# Tuning a minibinder against a Lawsonia intracellularis protein

The target is a protein from Lawsonia intracellularis, labelled NA, or possibly one domain of it.

Target sequence: MLSEYQVKRLLDTANTACHYGLVGVARKIYDGVLALKPGFPPALIGQALSHIVIDEFSEAEEILTKYLEKVPDDPDAQVFLGITYMFTGRGDQSSLLFEKVAATDGAASVFAVDLLEVMKIQLQS

Starting binder: EEEELEELEEELELLKELRKEELVAYAQGKGSNSKDYLKKAIVFYLQESNVEEEIEELEEEIEEQ

The predicted pose of the binder on its target:
């Protein structure tokens, strides 16, 4: 059984692999975590990230919306879905998600506020 | 222990600065390649979250001593 620390290190490695576009490696790690911890939210959200980084936005949206049916208020999933909406030209839906997250406490709310600011700047350009 | 906490807090502040730099670049880079800036900001955000958890865990260990 992997420790909680070991799971976090695996997820950090998978997220980094996504950053470099190594989505095959990342997905193998997410699958491995999910085999040991079925339905584990950070791994499910990581699968969506693996699609976002290579512009597979329909796949990311499907994962995130199905996840949010079960966990409607997860702020990381809401932010990532909002970013998916930004990339697919659905700014109104994106802003609604970011505003909801911005009203919460934590790291996700700070990110959501920054994302709203960026969207405001881009509309003014 | 307390030195380790300070190092983690410095790392957190660096990651926050890196994320904001990518978001500024995204806002200014309207057009081609702007998506890469936002994708990088997402990764920095996830790294910040991991460092914040490490800080919380270390603070709890210090309080137990």
């Amino acid at each position: 059984m992997l420790s909680e620390y070991q799971v976090k290190r695996l997820l950090d490695t998978a997220n980094t692999a996504c950053h470099y576009g190594l989505v095959g490696v990342a997905r193998k790690i997410y699958d491995g975590v999910l085999a040991l911890k079925p339905g584990f939210p950070p791994a499910l959200i990581g699968q969506a990230l693996s699609h976002i980084v290579i512009d597979e936005f329909s796949e990311a949206e499907e994962i995130l919306t199905k996840y949010l049916e079960k966990v409607p208020d997860d702020p990381d999933a809401q932010v990532f879905l909002g970013i998916t909406y930004m990339f697919t030209g659905r700014g109104d839906q994106s802003s609604l998600l970011f505003e909801k997250v911005a009203a919460t406490d934590g790291a996700a709310s700070v990110f959501a506020v920054d994302l709203l600011e960026v969207m405001k700047i881009q509309l003014q350009s | 222990e307390e030195e380790e906490l300070e190092e983690l807090e410095e790392e957190l502040e660096l990651l926050k600065e890196l994320r904001k730099e990518e978001l500024v670049a995204y806002a200014q880079g309207k057009g081609s390649n702007s998506k890469d800036y936002l994708k990088k900001a997402i990764v920095f955000y996830l790294q910040e979250s991991n460092v914040e958890e490490e800080i919380e865990e270390l603070e709890e260990e210090i309080e137990e001593q």

All structures and binding changes described here came from computer predictions, not from lab measurements.

## 1. V43A and E52R

Swapping in V43A and E52R, both on the binder's second helix, made predicted binding stronger, and this candidate became the reference. The smaller A43 still touched target H19, as valine had. R52 settled against target A107, which glutamate had only grazed. Arginine's longer reach may have helped, but either swap could account for the gain.

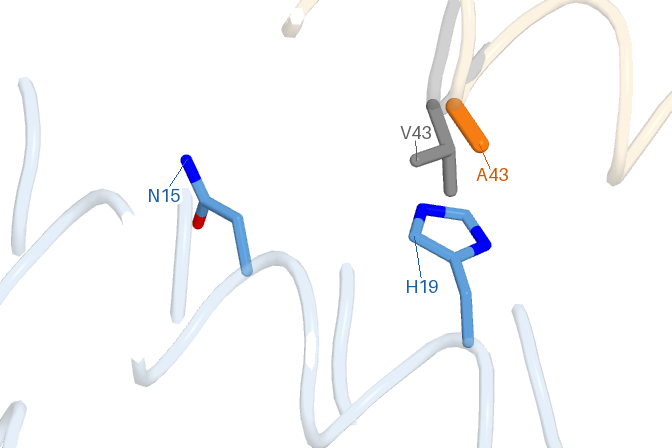
V43A beside target N15 and H19, with the old side chain gray, the new one orange and target residues blue. The close-ups each come from a single predicted structure, whose polar contacts are dashed; the text goes by what most predictions agree on, which may be fewer bonds.

## 2. Y45K

With Y45K, predicted binding was much weaker. In the reference, this second-helix tyrosine lay against target A107, A108 and F111 and hydrogen-bonded to D76 and the backbone of A108. With lysine, the binder could not be placed reliably. A flexible, charged chain probably cannot replace a broad ring tipped with a hydroxyl.

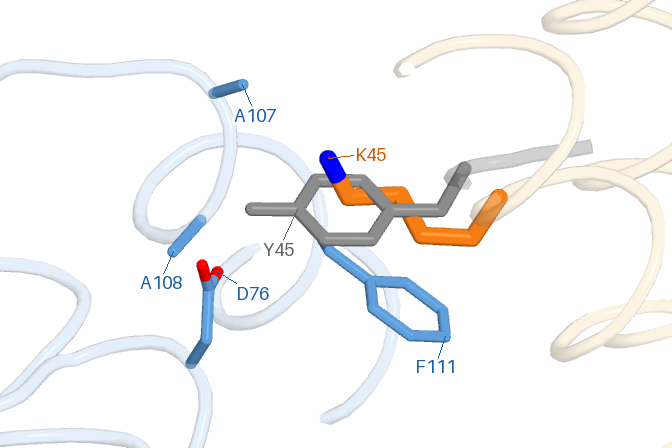
Y45K with target D76, A107, A108 and F111.

## 3. A27F, R52N and E54F

This candidate combined A27F, R52N and E54F and was predicted to bind far more weakly. No dependable complex emerged. The first helix's A27 had nestled against target V118 and I121, where a phenyl ring may not fit. Shortening binder R52 could also have cost its contact with target A107, while binder E54 had no lasting contact to lose.

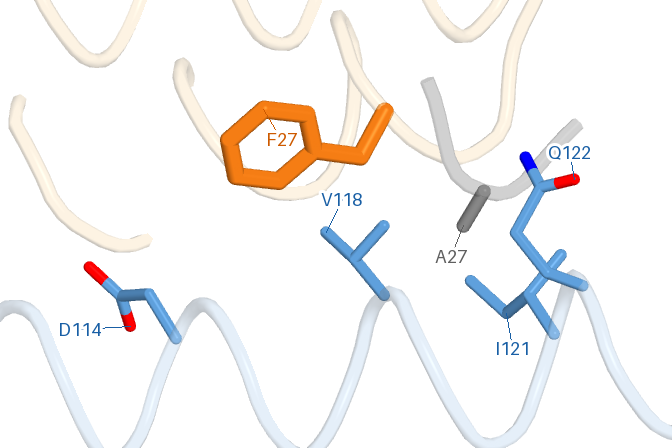
A27F with target D114, V118, I121 and Q122.

## 4. Y26R, L38S and L46M

Predicted binding fell sharply with Y26R, L38S and L46M, and the binder's position became uncertain. Binder Y26 had covered target M86, V118 and Q122, binder L38 had met target I83, M86 and F87, and binder L46 had touched target N15 and F80. Putting arginine and serine against a largely oily surface seems more disruptive than exchanging leucine for methionine, though the swaps were not separated.

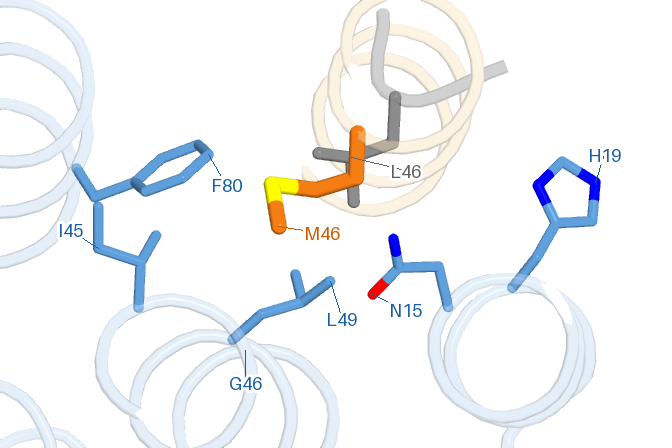
L46M with target N15, H19, I45, L49 and F80.

## 5. K20R, L38F and I42N

Together, K20R, L38F and I42N gave much weaker predicted binding. The model could not settle on an arrangement. Binder K20 had only brushed target D114, but binder L38 and I42 shared the hydrophobic patch around target I83. Asparagine may have put a polar amide in that patch, and phenylalanine may have crowded it.

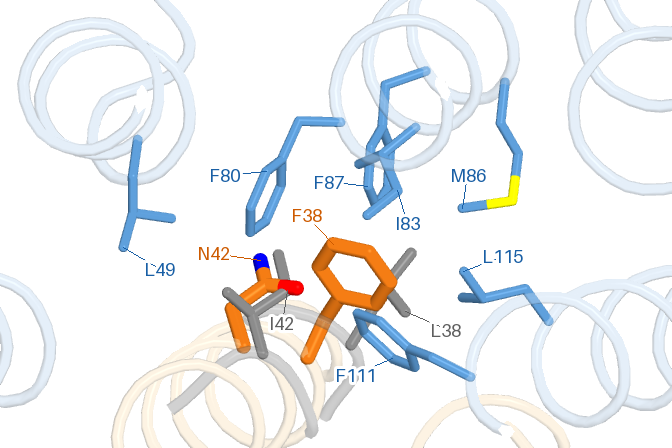
I42N and L38F with target F80, I83, M86 and F87.

## 6. A41E and E53K

The second-helix pair A41E and E53K was predicted to bind much more weakly. Binder A41 had rested on target F111, and binder E53 had formed a salt bridge with target K8. The new complex was too uncertain to read, but an acid against an aromatic ring and a lysine facing another lysine are both plausible liabilities.

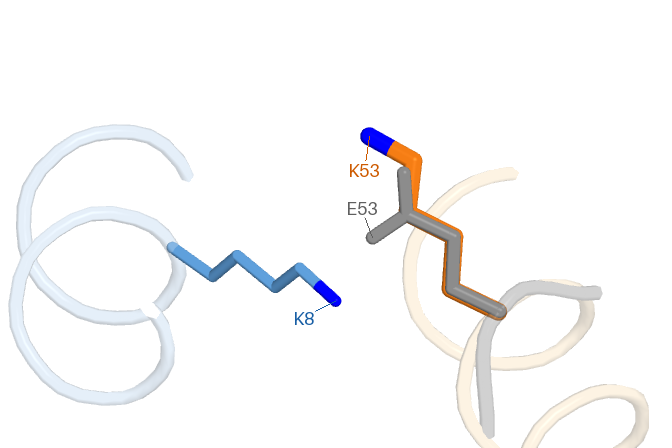
E53K near target K8, with the candidate laid onto the reference's pose.

## 7. K35L, K39W and R52M

K35L, K39W and R52M brought a large drop in predicted binding. On the binder, L35 still touched target F87, and M52 reached target G106 and A107. W39 leaned on target I52 and V53 but lacked lysine's salt bridge to D55 and hydrogen bond to the V53 backbone.

Binder L38 also lost target I83 and M86, and binder Y45 lost its bond to the target's A108 backbone. Extra hydrophobic surface apparently did not make up for these losses.

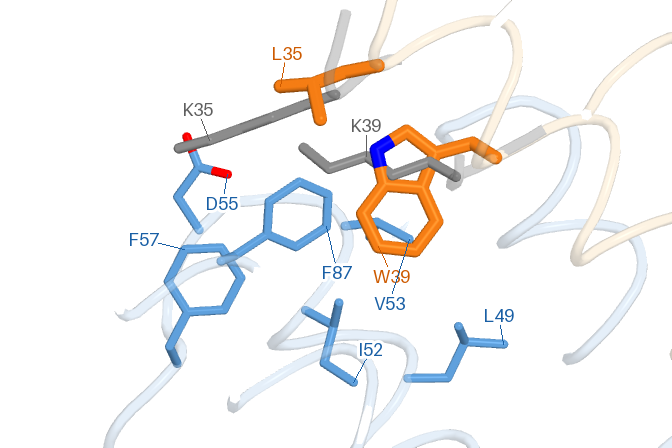
K39W and K35L with target I52, V53, D55 and F87.

## 8. R52F

R52F alone left predicted binding about the same. The ring kept arginine's contact with target A107 and added G106. Elsewhere, binder K20 gained contact with target D114, while binder Y26 lost a backbone hydrogen bond to target Q122. Binder position 52 apparently did not need a positive charge, and the reference kept arginine.

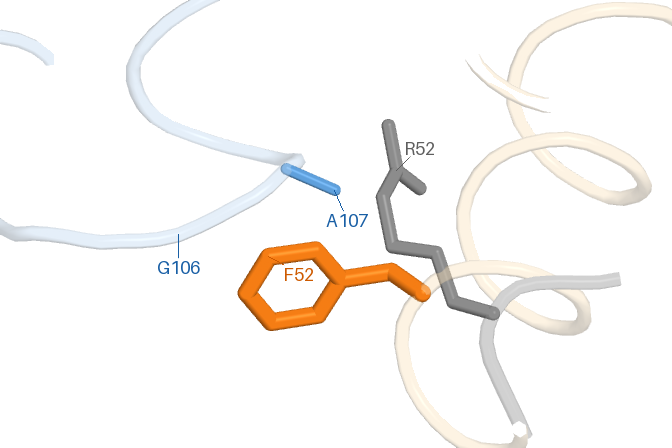
R52F with target G106 and A107.

## 9. R19F

The single swap R19F made predicted binding far weaker. This first-helix arginine had both lain against target F111 and formed a salt bridge with D114. Phenylalanine could in principle provide the first contact but not the second, which may be why no convincing complex formed in the model.

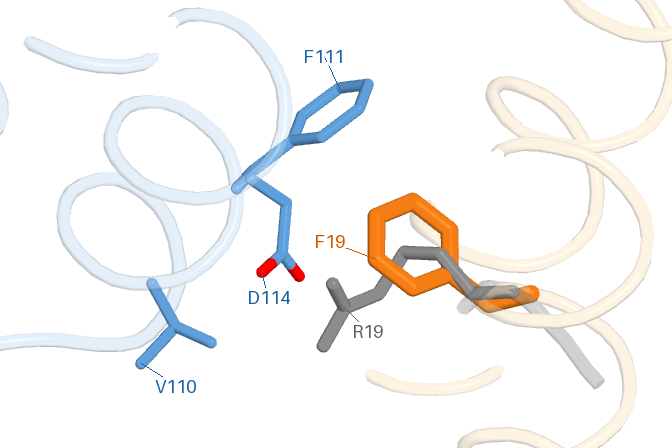
R19F with target V110, F111 and D114.

## 10. K35W, I42K and Y45R

A candidate carrying K35W, I42K and Y45R was predicted to bind much more weakly. Its placement was unresolved. Positive charges had replaced binder I42, which touched target H19, F80 and I83, and binder Y45, whose ring met target F111. Burying those charges was probably costly, consistent with Y45K. The effect of tryptophan at binder position 35, previously beside target F87, could not be separated.

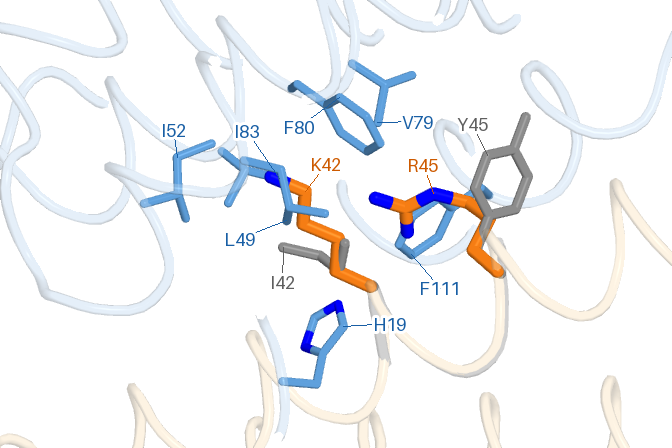
Y45R and I42K near target F80, I83 and F111, with the candidate laid onto the reference's pose.

## 11. I42M

With I42M, predicted binding became much stronger, and the candidate took over as the reference. Methionine kept target F80 and I83, gave up H19, and reached L49 and I52. Its longer, unbranched chain probably filled this hydrophobic pocket better than isoleucine.

Nearby, binder K39 gained contacts with target I52 and F87, and binder F44 met target H19. Binder N50 lost its hydrogen bond to target D12.

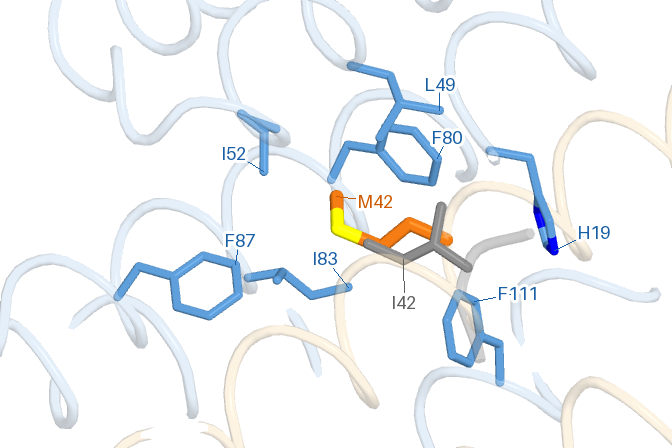
I42M with target H19, L49, I52, F80 and I83.

## 12. Q47M, N50V and E53S

Adding Q47M, N50V and E53S gave a candidate predicted to bind more tightly, and all three were carried forward. Binder Q47 had hydrogen-bonded to target T16, whereas M47 spread across N15, T16 and H19. Binder V50 lay against target K8, replacing asparagine's hydrogen bond to that residue's backbone. Binder S53 made a backbone hydrogen bond with K8, which glutamate had simply touched.

Closer packing along this target helix may explain the gain, even though binder A41 lost contact with target F111. No single swap could be credited.

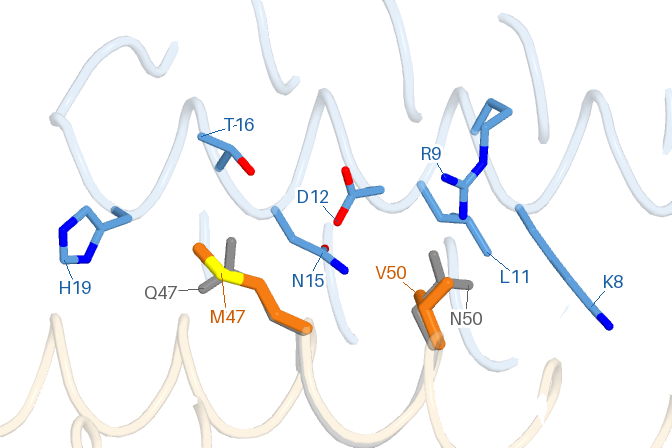
N50V and Q47M with target K8, D12, N15, T16 and H19.

## 13. S49E and E54D

S49E and E54D left predicted binding essentially unchanged. Binder S49 had grazed target D76, and glutamate brought a like charge near it. The shorter acid at binder position 54 moved its salt bridge from target R9 to K8, and binder S53 gained further contact with K8. These effects may have been small or offsetting, and neither swap was kept.

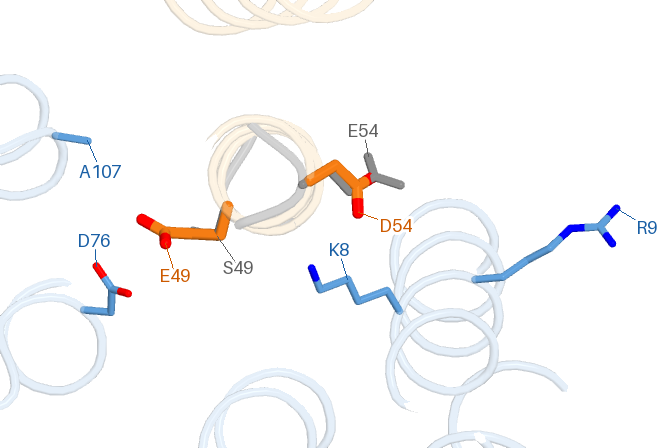
E54D and S49E with target K8, R9, D76 and A107.

## 14. Y37F, F44L and E54D

Predicted binding held roughly level with Y37F, F44L and E54D, so the reference stayed. Neither ring at binder position 37 made lasting target contact. Binder L44 touched target H19 as phenylalanine had, and binder D54 bridged to target K8 as well as R9. Binder K20 also paired with target D114 and binder A43 met target C18, while binder M47 lost target H19. The extra salt bridges brought no evident net benefit.

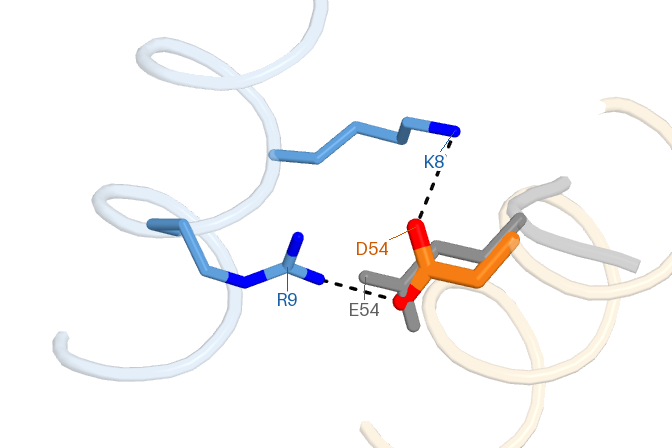
E54D with target K8 and R9.

## 15. E11R, E21A and K35E

The combination of E11R, E21A and K35E made little difference to predicted binding and was not kept. On the first helix, binder R11 gained a salt bridge with target D12 but also approached the positive R9, perhaps cancelling the benefit. Binder position 21 remained out of steady contact. Binder E35 still touched target F87, now with a like charge near D55.

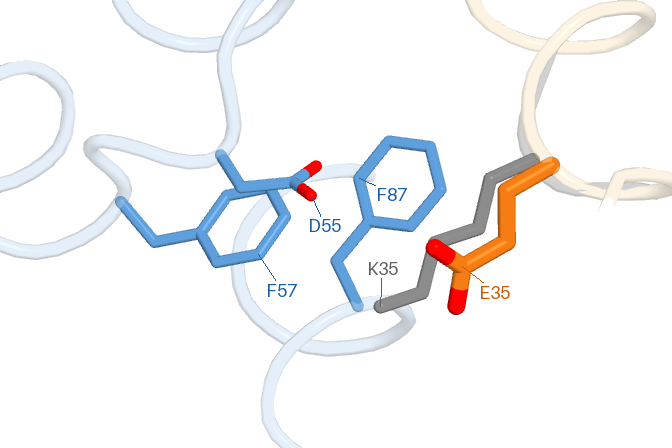
K35E with target D55, F57 and F87.

## 16. K35E

On its own, K35E was predicted to bind about as tightly as the reference, which was retained. Glutamate again preserved lysine's contact with target F87 while sitting near D55. Tolerance of either charge suggests that this contact relied on the side chain's carbon stem more than its tip.

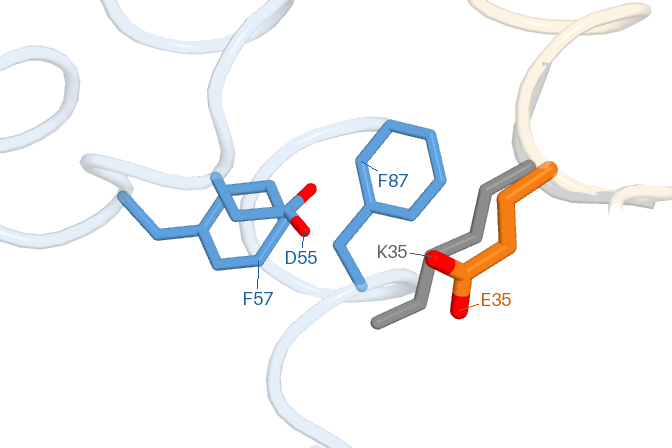
K35E with target D55, F57 and F87.

## 17. E13A and E54D

Pairing E13A with E54D barely moved predicted binding, and both were set aside. Binder position 13 had no persistent target contact before or after. Binder D54 paired with target K8 and R9, where glutamate had paired with R9 alone. Either acid seemed adequate beside these basic residues.

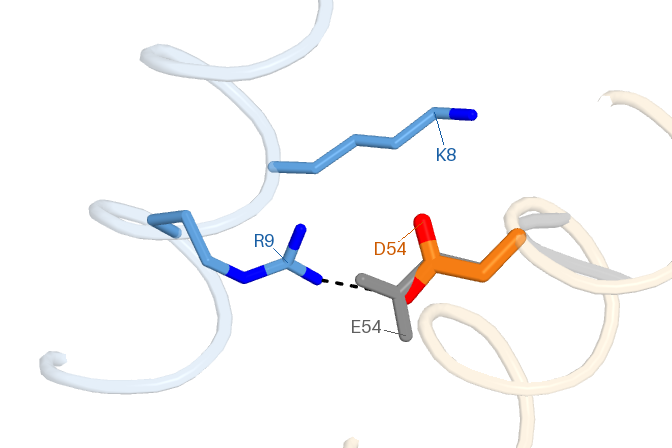
E54D with target K8 and R9.

## 18. S32P

S32P, in the loop between the binder's helices, left predicted binding much as it was and was not adopted. Neither serine nor proline made steady contact with the target, and the loop apparently tolerated proline's more restricted backbone.

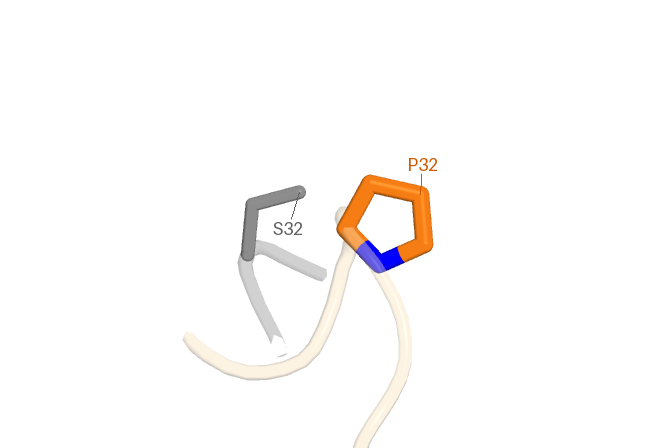
S32P, with no target residue close enough to be drawn.

## What the target wants from a binder

The best design overall was candidate 12, carrying V43A, E52R, I42M, Q47M, N50V and E53S. It was predicted to bind far more tightly than the starting binder, with a confidently modelled interface.

Final binder: EEEELEELEEELELLKELRKEELVAYAQGKGSNSKDYLKKAMAFYLMESVVRSEIEELEEEIEEQ

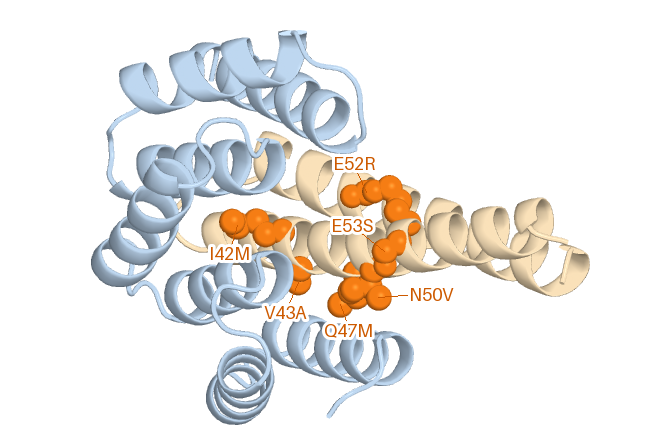
The final complex, with the target pale blue, the binder pale orange and side chains that differ from the start as orange spheres.

The predictions favor a hydrophobic centre. The clearest gain came from a long, flexible methionine at binder position 42, against target L49, I52, F80 and I83. Around it, binder L38 and L46 extend the nonpolar surface, and binder Y26 and the small A27 cover target V118, though these were only varied in combination.

They also favor side chains that combine packing with polar bonds: binder Y45 between target D76 and F111, binder R19 between target F111 and D114, and probably binder K39 beside target V53 and D55. Along the target helix from K8 to H19, binder M47, V50 and S53 were favored as a set. There was more freedom at binder positions 35 (lysine or glutamate), 52 (arginine or phenylalanine) and 54 (either acid).

The predictions argue against replacing binder Y45 with a positive residue or binder R19 with a plain aromatic ring. Less directly, they warn against polar or charged side chains at binder positions 38, 41 and 42, and bulk at 27. Extra salt bridges around the rim offered no clear gain in predicted binding.